Tuning an antibody against UDP-glucose 6-dehydrogenase

The target is UDP-glucose 6-dehydrogenase from Corynebacterium variabile: MLGHPVTVLGAAFKPGSDDVRDSPALSVAEALRADGARVMVYDPVAVENARRVFPELHYASTLEGALEGAEALVVATDWREFREMDPIASRRRVARPLVFDGRNCLPTDDWAAAGWDVRRIPQRPS

The starting antibody Fv, numbered sequentially along each chain, is: VH: DVKLVESGGGLVKLGGSLKLSCAASGFTFSSHAMSWVRQTPEKRLELVATIYRSPSLTYHPDTMKGRFTISRDNAKNTLYLQMSSLKSEDTALYYCARGNYGTYSAMDYWGQGTTLTVSS VL: DVVMTQTPLSLPVSLGDPASISCRSSQSLTITNGTNALHWYLQKPGQSPKLLIYKASDRFSGVPDKFSGSGSGTDFTLKISRVEAEDQGVYFCSQSLQEPDTFGGGTKLEIK

A model of the two together, with the target as the first chain:
Amino acid sequence: MLGHPVTVLGAAFKPGSDDVRDSPALSVAEALRADGARVMVYDPVAVENARRVFPELHYASTLEGALEGAEALVVATDWREFREMDPIASRRRVARPLVFDGRNCLPTDDWAAAGWDVRRIPQRPS
Amino acid sequence: DVKLVESGGGLVKLGGSLKLSCAASGFTFSSHAMSWVRQTPEKRLELVATIYRSPSLTYHPDTMKGRFTISRDNAKNTLYLQMSSLKSEDTALYYCARGNYGTYSAMDYWGQGTTLTVSS
Amino acid sequence: DVVMTQTPLSLPVSLGDPASISCRSSQSLTITNGTNALHWYLQKPGQSPKLLIYKASDRFSGVPDKFSGSGSGTDFTLKISRVEAEDQGVYFCSQSLQEPDTFGGGTKLEIK
Repeated sequence: MLGHPVTVLGAAFKPGSDDVRDSPALSVAEALRADGARVMVYDPVAVENARRVFPELHYASTLEGALEGAEALVVATDWREFREMDPIASRRRVARPLVFDGRNCLPTDDWAAAGWDVRRIPQRPS
Repeated sequence: DVKLVESGGGLVKLGGSLKLSCAASGFTFSSHAMSWVRQTPEKRLELVATIYRSPSLTYHPDTMKGRFTISRDNAKNTLYLQMSSLKSEDTALYYCARGNYGTYSAMDYWGQGTTLTVSS
Repeated sequence: DVVMTQTPLSLPVSLGDPASISCRSSQSLTITNGTNALHWYLQKPGQSPKLLIYKASDRFSGVPDKFSGSGSGTDFTLKISRVEAEDQGVYFCSQSLQEPDTFGGGTKLEIK
């Protein structure tokens, strides 16, 4: 994890909002950063709000820029932009085709057929 | 050059079923998201369903969910809408619409529409 | 759902005069890359809707430059610099940021 580029897709609390209060996406991004990852965040709407709360994270201005050189992706908000991603084109931009689908929103078979290692975040009873 | 031709509309009783078709030509059908949009008698436009380039990736608004199913046959360049449990509110002119490339795209070409009338 | 509110609902205009139509959304439609997920359509009498303006300000192919779109965030405007009889119809705004895509209620433009 140390120094590895990880991209978190999502910053808003939920899709359709720029609200970042109590955002699971930003909590994940900050935890990864605290563990030594080089974290890039992209959200179609909430980047400016996220930057105000977590100024030490890196933020991309485009989805394409967020993917460049990433060694892992984490889908943390289920925006339509993320569901619509072309896994073939996306694989050409990332350094490693590894994606954690934290929202279970990706078409897993299509991503796997394009050569992605698609992982889900385990659910914990508490 | 882009053509979208809807068919299959008609008069249907409450609770009935109907399948709409949209024949597409003049473009690479499999490369575009496709939508059904209806126009009510009050002339309002409402999204009915969207299917993305990945045919397993579909969207239905909550009011349509469970009653309407969008699908596509890329080999036949045809979009479908299976409708069931029809209500009087479903009376409308149903359009087939093409999404452009990329995310957040407009619906750049529309068909001429096919009319559904739901009667009691 | 994102609510799209158009004003006015009816727009009578004298031949040759400019026209302006407002579209307001219940939430911002500006994407992080600076573009806007806001589009304008014209439905002429007896026809299907046709795309005029996409991404708030980009004219679709074949659309005359008398049509211009502007705005960002929640407030958008369509302007017609000089109205002609062929511009009559119902103008709709729409958003594509969040599912479902939603449409304004329409603005009927007609020559008085």

Every structure and outcome here reflects a computed view of the interface rather than a laboratory measurement.

What do light I31V and light S96T do to the starting design? Together they are predicted to boost binding, and this candidate becomes the incumbent. Light V31 rests against target P44 as isoleucine did, and light T96 keeps the backbone hydrogen bond to target R80. Elsewhere, light N33 gains contact with target T62, while light Q27 and Q98 lose hydrogen bonds to the target backbone at G16 and P15. These exchanges do not clearly explain the gain.

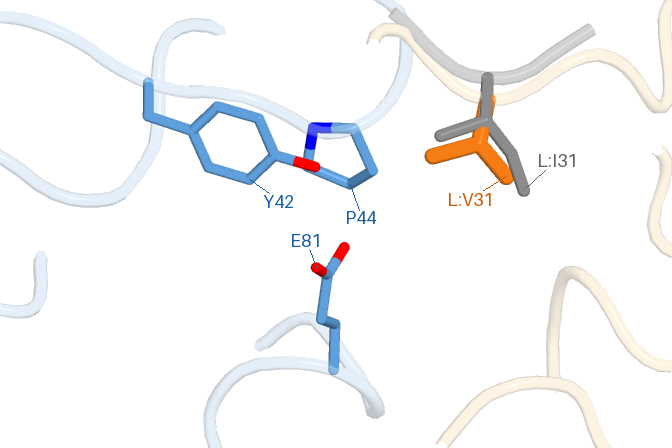
Light I31V near target Y42, P44 and E81, with the old side chain gray, the new one orange and target residues blue. These views use one predicted model apiece and draw its polar contacts as dashes; the description keeps to bonds found in a majority of the models.

How does the incumbent respond to heavy S105F with light N33D? Predicted binding is about the same, so neither mutation is kept. Heavy S105 has no regular partner, and the phenylalanine only grazes target R80. Light D33 preserves the backbone hydrogen bond with target S61 and the contact with T62. Heavy R53 gains a salt bridge to target E84 and heavy T103 meets target R80, without net benefit.

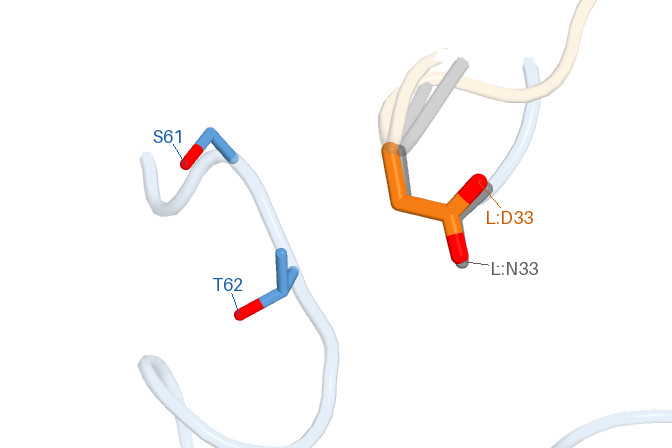
Light N33D beside target S61 and T62.

What about light N33D alone? Again binding is predicted to hold roughly level, and the incumbent stays. Aspartate, shaped much like asparagine, still lies against target T62, although here it loses the bond with target S61 and brings negative charge near target E81. The position appears to tolerate this swap.

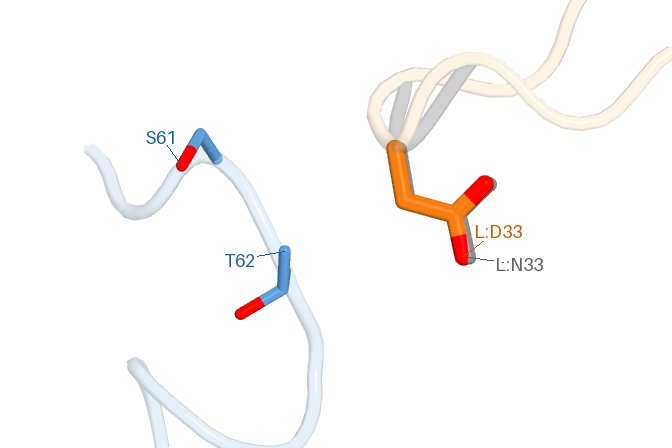
Light N33D, shown with target S61 and T62.

What follows from pairing heavy Y104F with light L97Y? The pair is predicted to diminish binding sharply and is dropped. In the incumbent, heavy Y104 lies against target R80 and E81 and hydrogen-bonds to E81, while light L97 makes a nonpolar contact with target V45. The candidate cannot be placed reliably on the target. Removing the tyrosine hydroxyl may cost a bond, and a bulky ring may crowd target V45, but the effects cannot be separated.

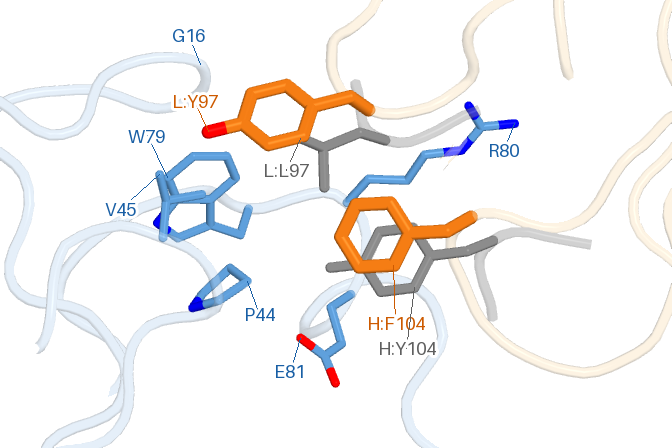
Heavy Y104F and light L97Y among target V45, W79, R80 and E81.

How does heavy Y104N fare? It is predicted to diminish binding, so tyrosine stays. The shorter asparagine makes no lasting target contact, giving up both the packing against target R80 and E81 and the hydrogen bond. A new bond from heavy R53 to the backbone of target M85 apparently fails to compensate. Polarity without the ring's reach seems insufficient at this CDR-H3 position.

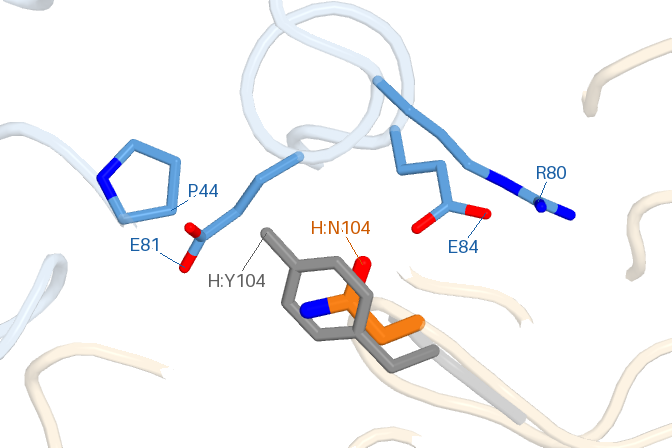
Heavy Y104N with target P44, R80, E81 and E84.

What happens when CDR-H2 takes heavy Y52T and heavy S54D? Predicted binding diminishes greatly, and the incumbent stands. Heavy Y52 normally hydrogen-bonds to target R80 and leans on E84, while heavy S54 touches target P107 and hydrogen-bonds to D110. No dependable arrangement emerges for the candidate. Threonine may be too short to replace tyrosine, and aspartate may repel target D110; either or both could be responsible.

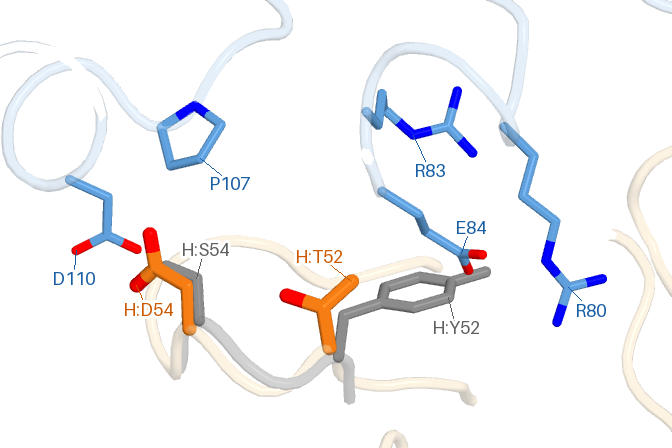
Heavy Y52T and heavy S54D near target R80, E84, P107 and D110.

Where do heavy R53Y and light T32D lead? They are predicted to diminish binding steeply, and both are discarded. At heavy position 53, a hydrogen bond shifts from the backbone of target E84 to that of M85. Light T32, in CDR-L1, nestles among target Y42, P44, V47 and S61 and bonds to the target backbone at D43 and P44. Aspartate retains only the backbone-to-backbone bond with target P44 and contact with V47, and neighboring light N33 loses its hold on target S61 and T62. A charge probably suits this snug site poorly, though the heavy mutation may contribute.

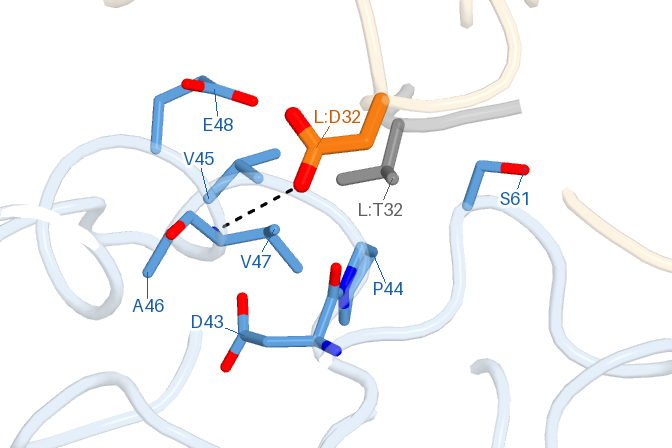
Light T32D amid target D43, P44, V47 and S61.

What is the effect of reversing a charge with light E99K? This mutation is predicted to diminish binding severely and is not kept. Light E99, in CDR-L3, lies against target R80 and forms a salt bridge with R83. With lysine, no convincing complex is found. The likely reason is that attraction to these arginines turns into repulsion.

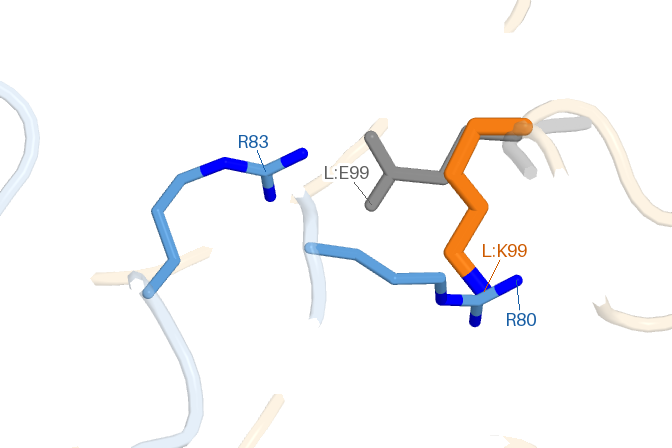
Light E99K laid onto the earlier design's pose, beside target R80 and R83.

And light T32W? Binding is predicted to diminish drastically, so threonine remains. Its small side chain offers a methyl group for packing and a hydroxyl for bonding along the target loop around P44. The tryptophan candidate has no trustworthy placement, which suggests that the site cannot hold so large a ring system.

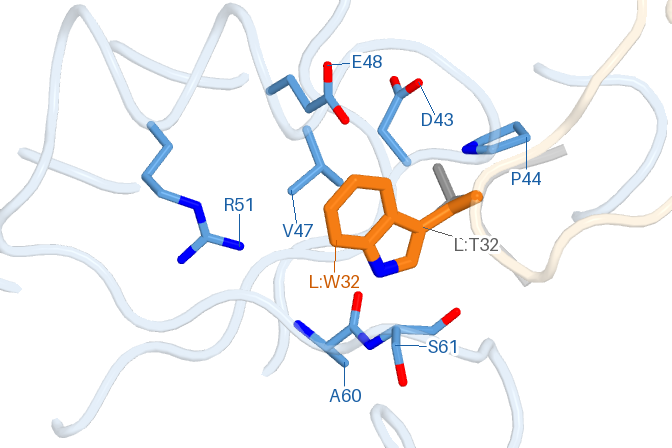
Light T32W with target D43, P44, V47 and S61.

How do heavy L57F and light V31L compare with the incumbent? They are predicted to diminish binding by a wide margin and are set aside. Heavy F57 extends leucine's contact with target P107 to C105 and L106, and light L31 still meets target P44. Some contacts appear elsewhere too, but heavy Y52 loses its hydrogen bond to target R80, and light N33 parts from target S61 and T62. The added bulk may shift the antibody away from more valuable interactions.

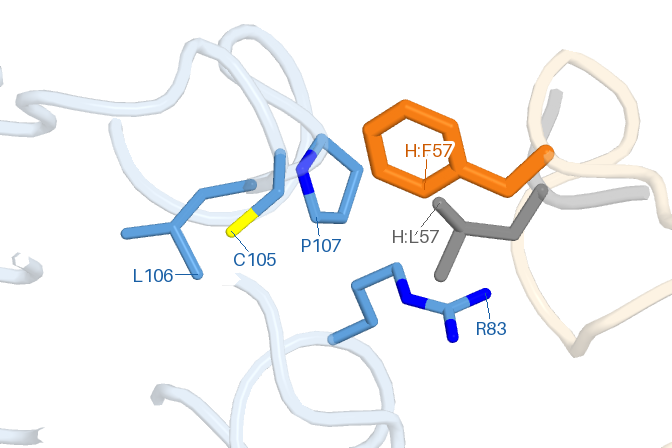
Heavy L57F near target R83, C105, L106 and P107.

What comes of combining heavy T103N with light N33A, L97E and Q98E? Predicted binding is greatly diminished, and none is carried forward. In the incumbent, heavy T103 touches target E81, light N33 engages target S61 and T62, light L97 meets target V45, and light Q98 bonds to the backbone of target G16. The candidate's placement is too uncertain to show new contacts. Adjacent negative charges near nonpolar target V45 are one plausible cause.

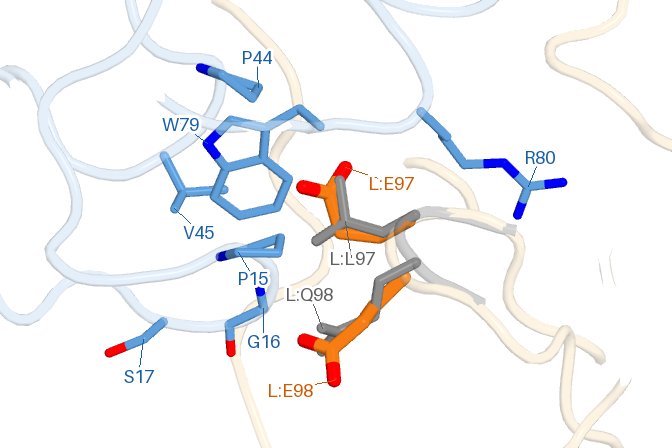
Light L97E and light Q98E laid onto the earlier design's pose, near target G16, V45 and W79.

What if heavy S105F comes with light T30L, V31M and T96S? The combination is predicted to boost binding and becomes the incumbent. Where serine had no partner, heavy F105 now lies across target R80, E81 and E84, plausibly covering the nonpolar stems of these charged helix residues. Heavy Y52 also gains packing against target R80 and R83. Light L30 brushes target V45 instead of P44, light M31 loosens the contact with target P44, and the restored light S96 keeps the backbone bond to target R80. Losses include the hydrogen bond from heavy Y104 to target E81. The phenylalanine is a tempting explanation, but it brought no gain alongside light N33D, so any benefit may depend on its companions.

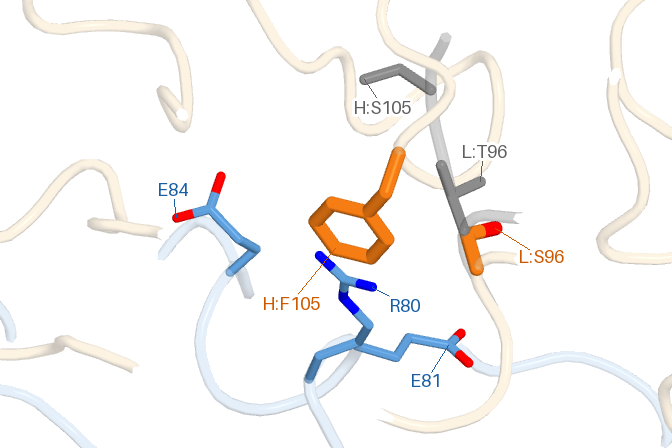
Heavy S105F and light T96S with target R80, E81 and E84.

What does heavy G99L do to this incumbent? It is predicted to boost binding and is adopted. Glycine makes no sustained target contact, and leucine only skims target R80. Nearby, heavy Y101 trades a hydrogen bond with the side chain of target E81 for one with its backbone and settles against target E84, while light L97 loses contact with target W79. The benefit may be indirect, with replacement of a flexible glycine steadying CDR-H3.

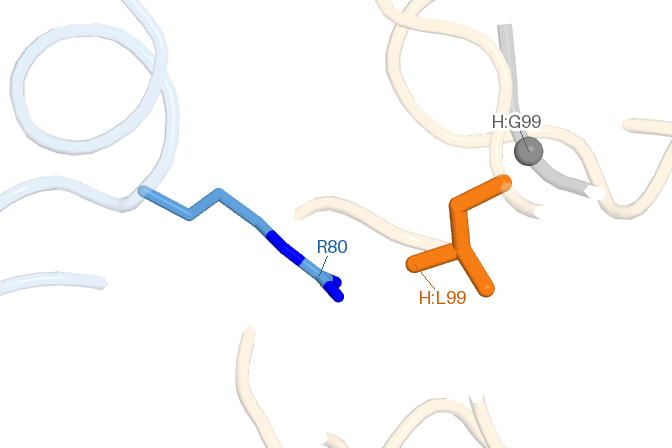
Heavy G99L beside target R80.

How does a candidate with heavy A33H and S54F plus light E99M and D101Q perform? It is predicted to diminish binding sharply, leaving the incumbent in place. Heavy A33 lies just within reach of target E84 and heavy S54 touches target P107, so larger residues may crowd them. The light mutations remove the charges behind salt bridges to target R83 and R80. Losing those bridges is a plausible cause, but no reliable structure emerges and no single mutation can be blamed.

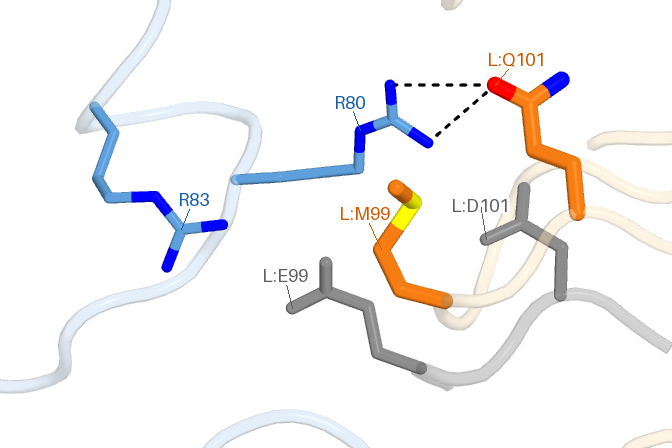
Light E99M and light D101Q near target R80 and R83.

The best design overall carries heavy G99L and S105F with light T30L and I31M, which together are predicted to boost binding greatly over the start: VH: DVKLVESGGGLVKLGGSLKLSCAASGFTFSSHAMSWVRQTPEKRLELVATIYRSPSLTYHPDTMKGRFTISRDNAKNTLYLQMSSLKSEDTALYYCARLNYGTYFAMDYWGQGTTLTVSS VL: DVVMTQTPLSLPVSLGDPASISCRSSQSLLMTNGTNALHWYLQKPGQSPKLLIYKASDRFSGVPDKFSGSGSGTDFTLKISRVEAEDQGVYFCSQSLQEPDTFGGGTKLEIK

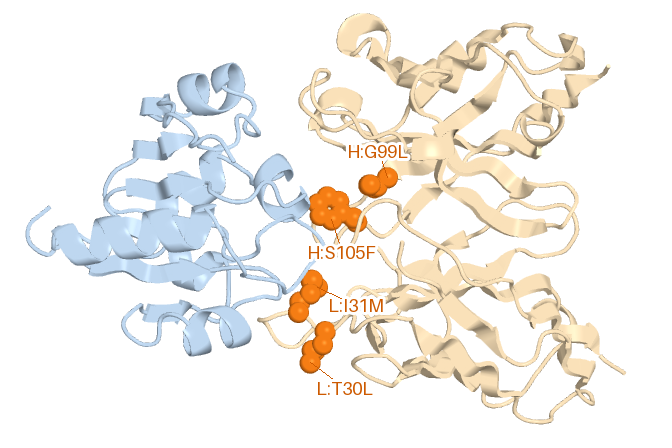
The whole final complex, with the target pale blue, the binder pale orange and side chains that differ from the start as orange spheres.

What, then, does this target want? Along the target helix from R80 to E84, the predictions favor acidic light E99 and D101 opposite the arginines, with aromatic heavy Y52, Y101, Y104 and F105 against the helix, heavy R53 pairing with target E84, and leucine at heavy position 99 in apparent support. At the target loops around P44 and S61, they favor small, hydroxyl-bearing light T32, backbone bonding from light N33, and nonpolar light L97 beside target V45. They argue against positive charge at light 99, bulk at light 32 and a short polar residue at heavy 104. Less certainly, because those mutations came in groups, they also disfavor acids at light 32, light 97 and heavy 54, shrinking heavy Y52, and neutralizing light E99 and D101.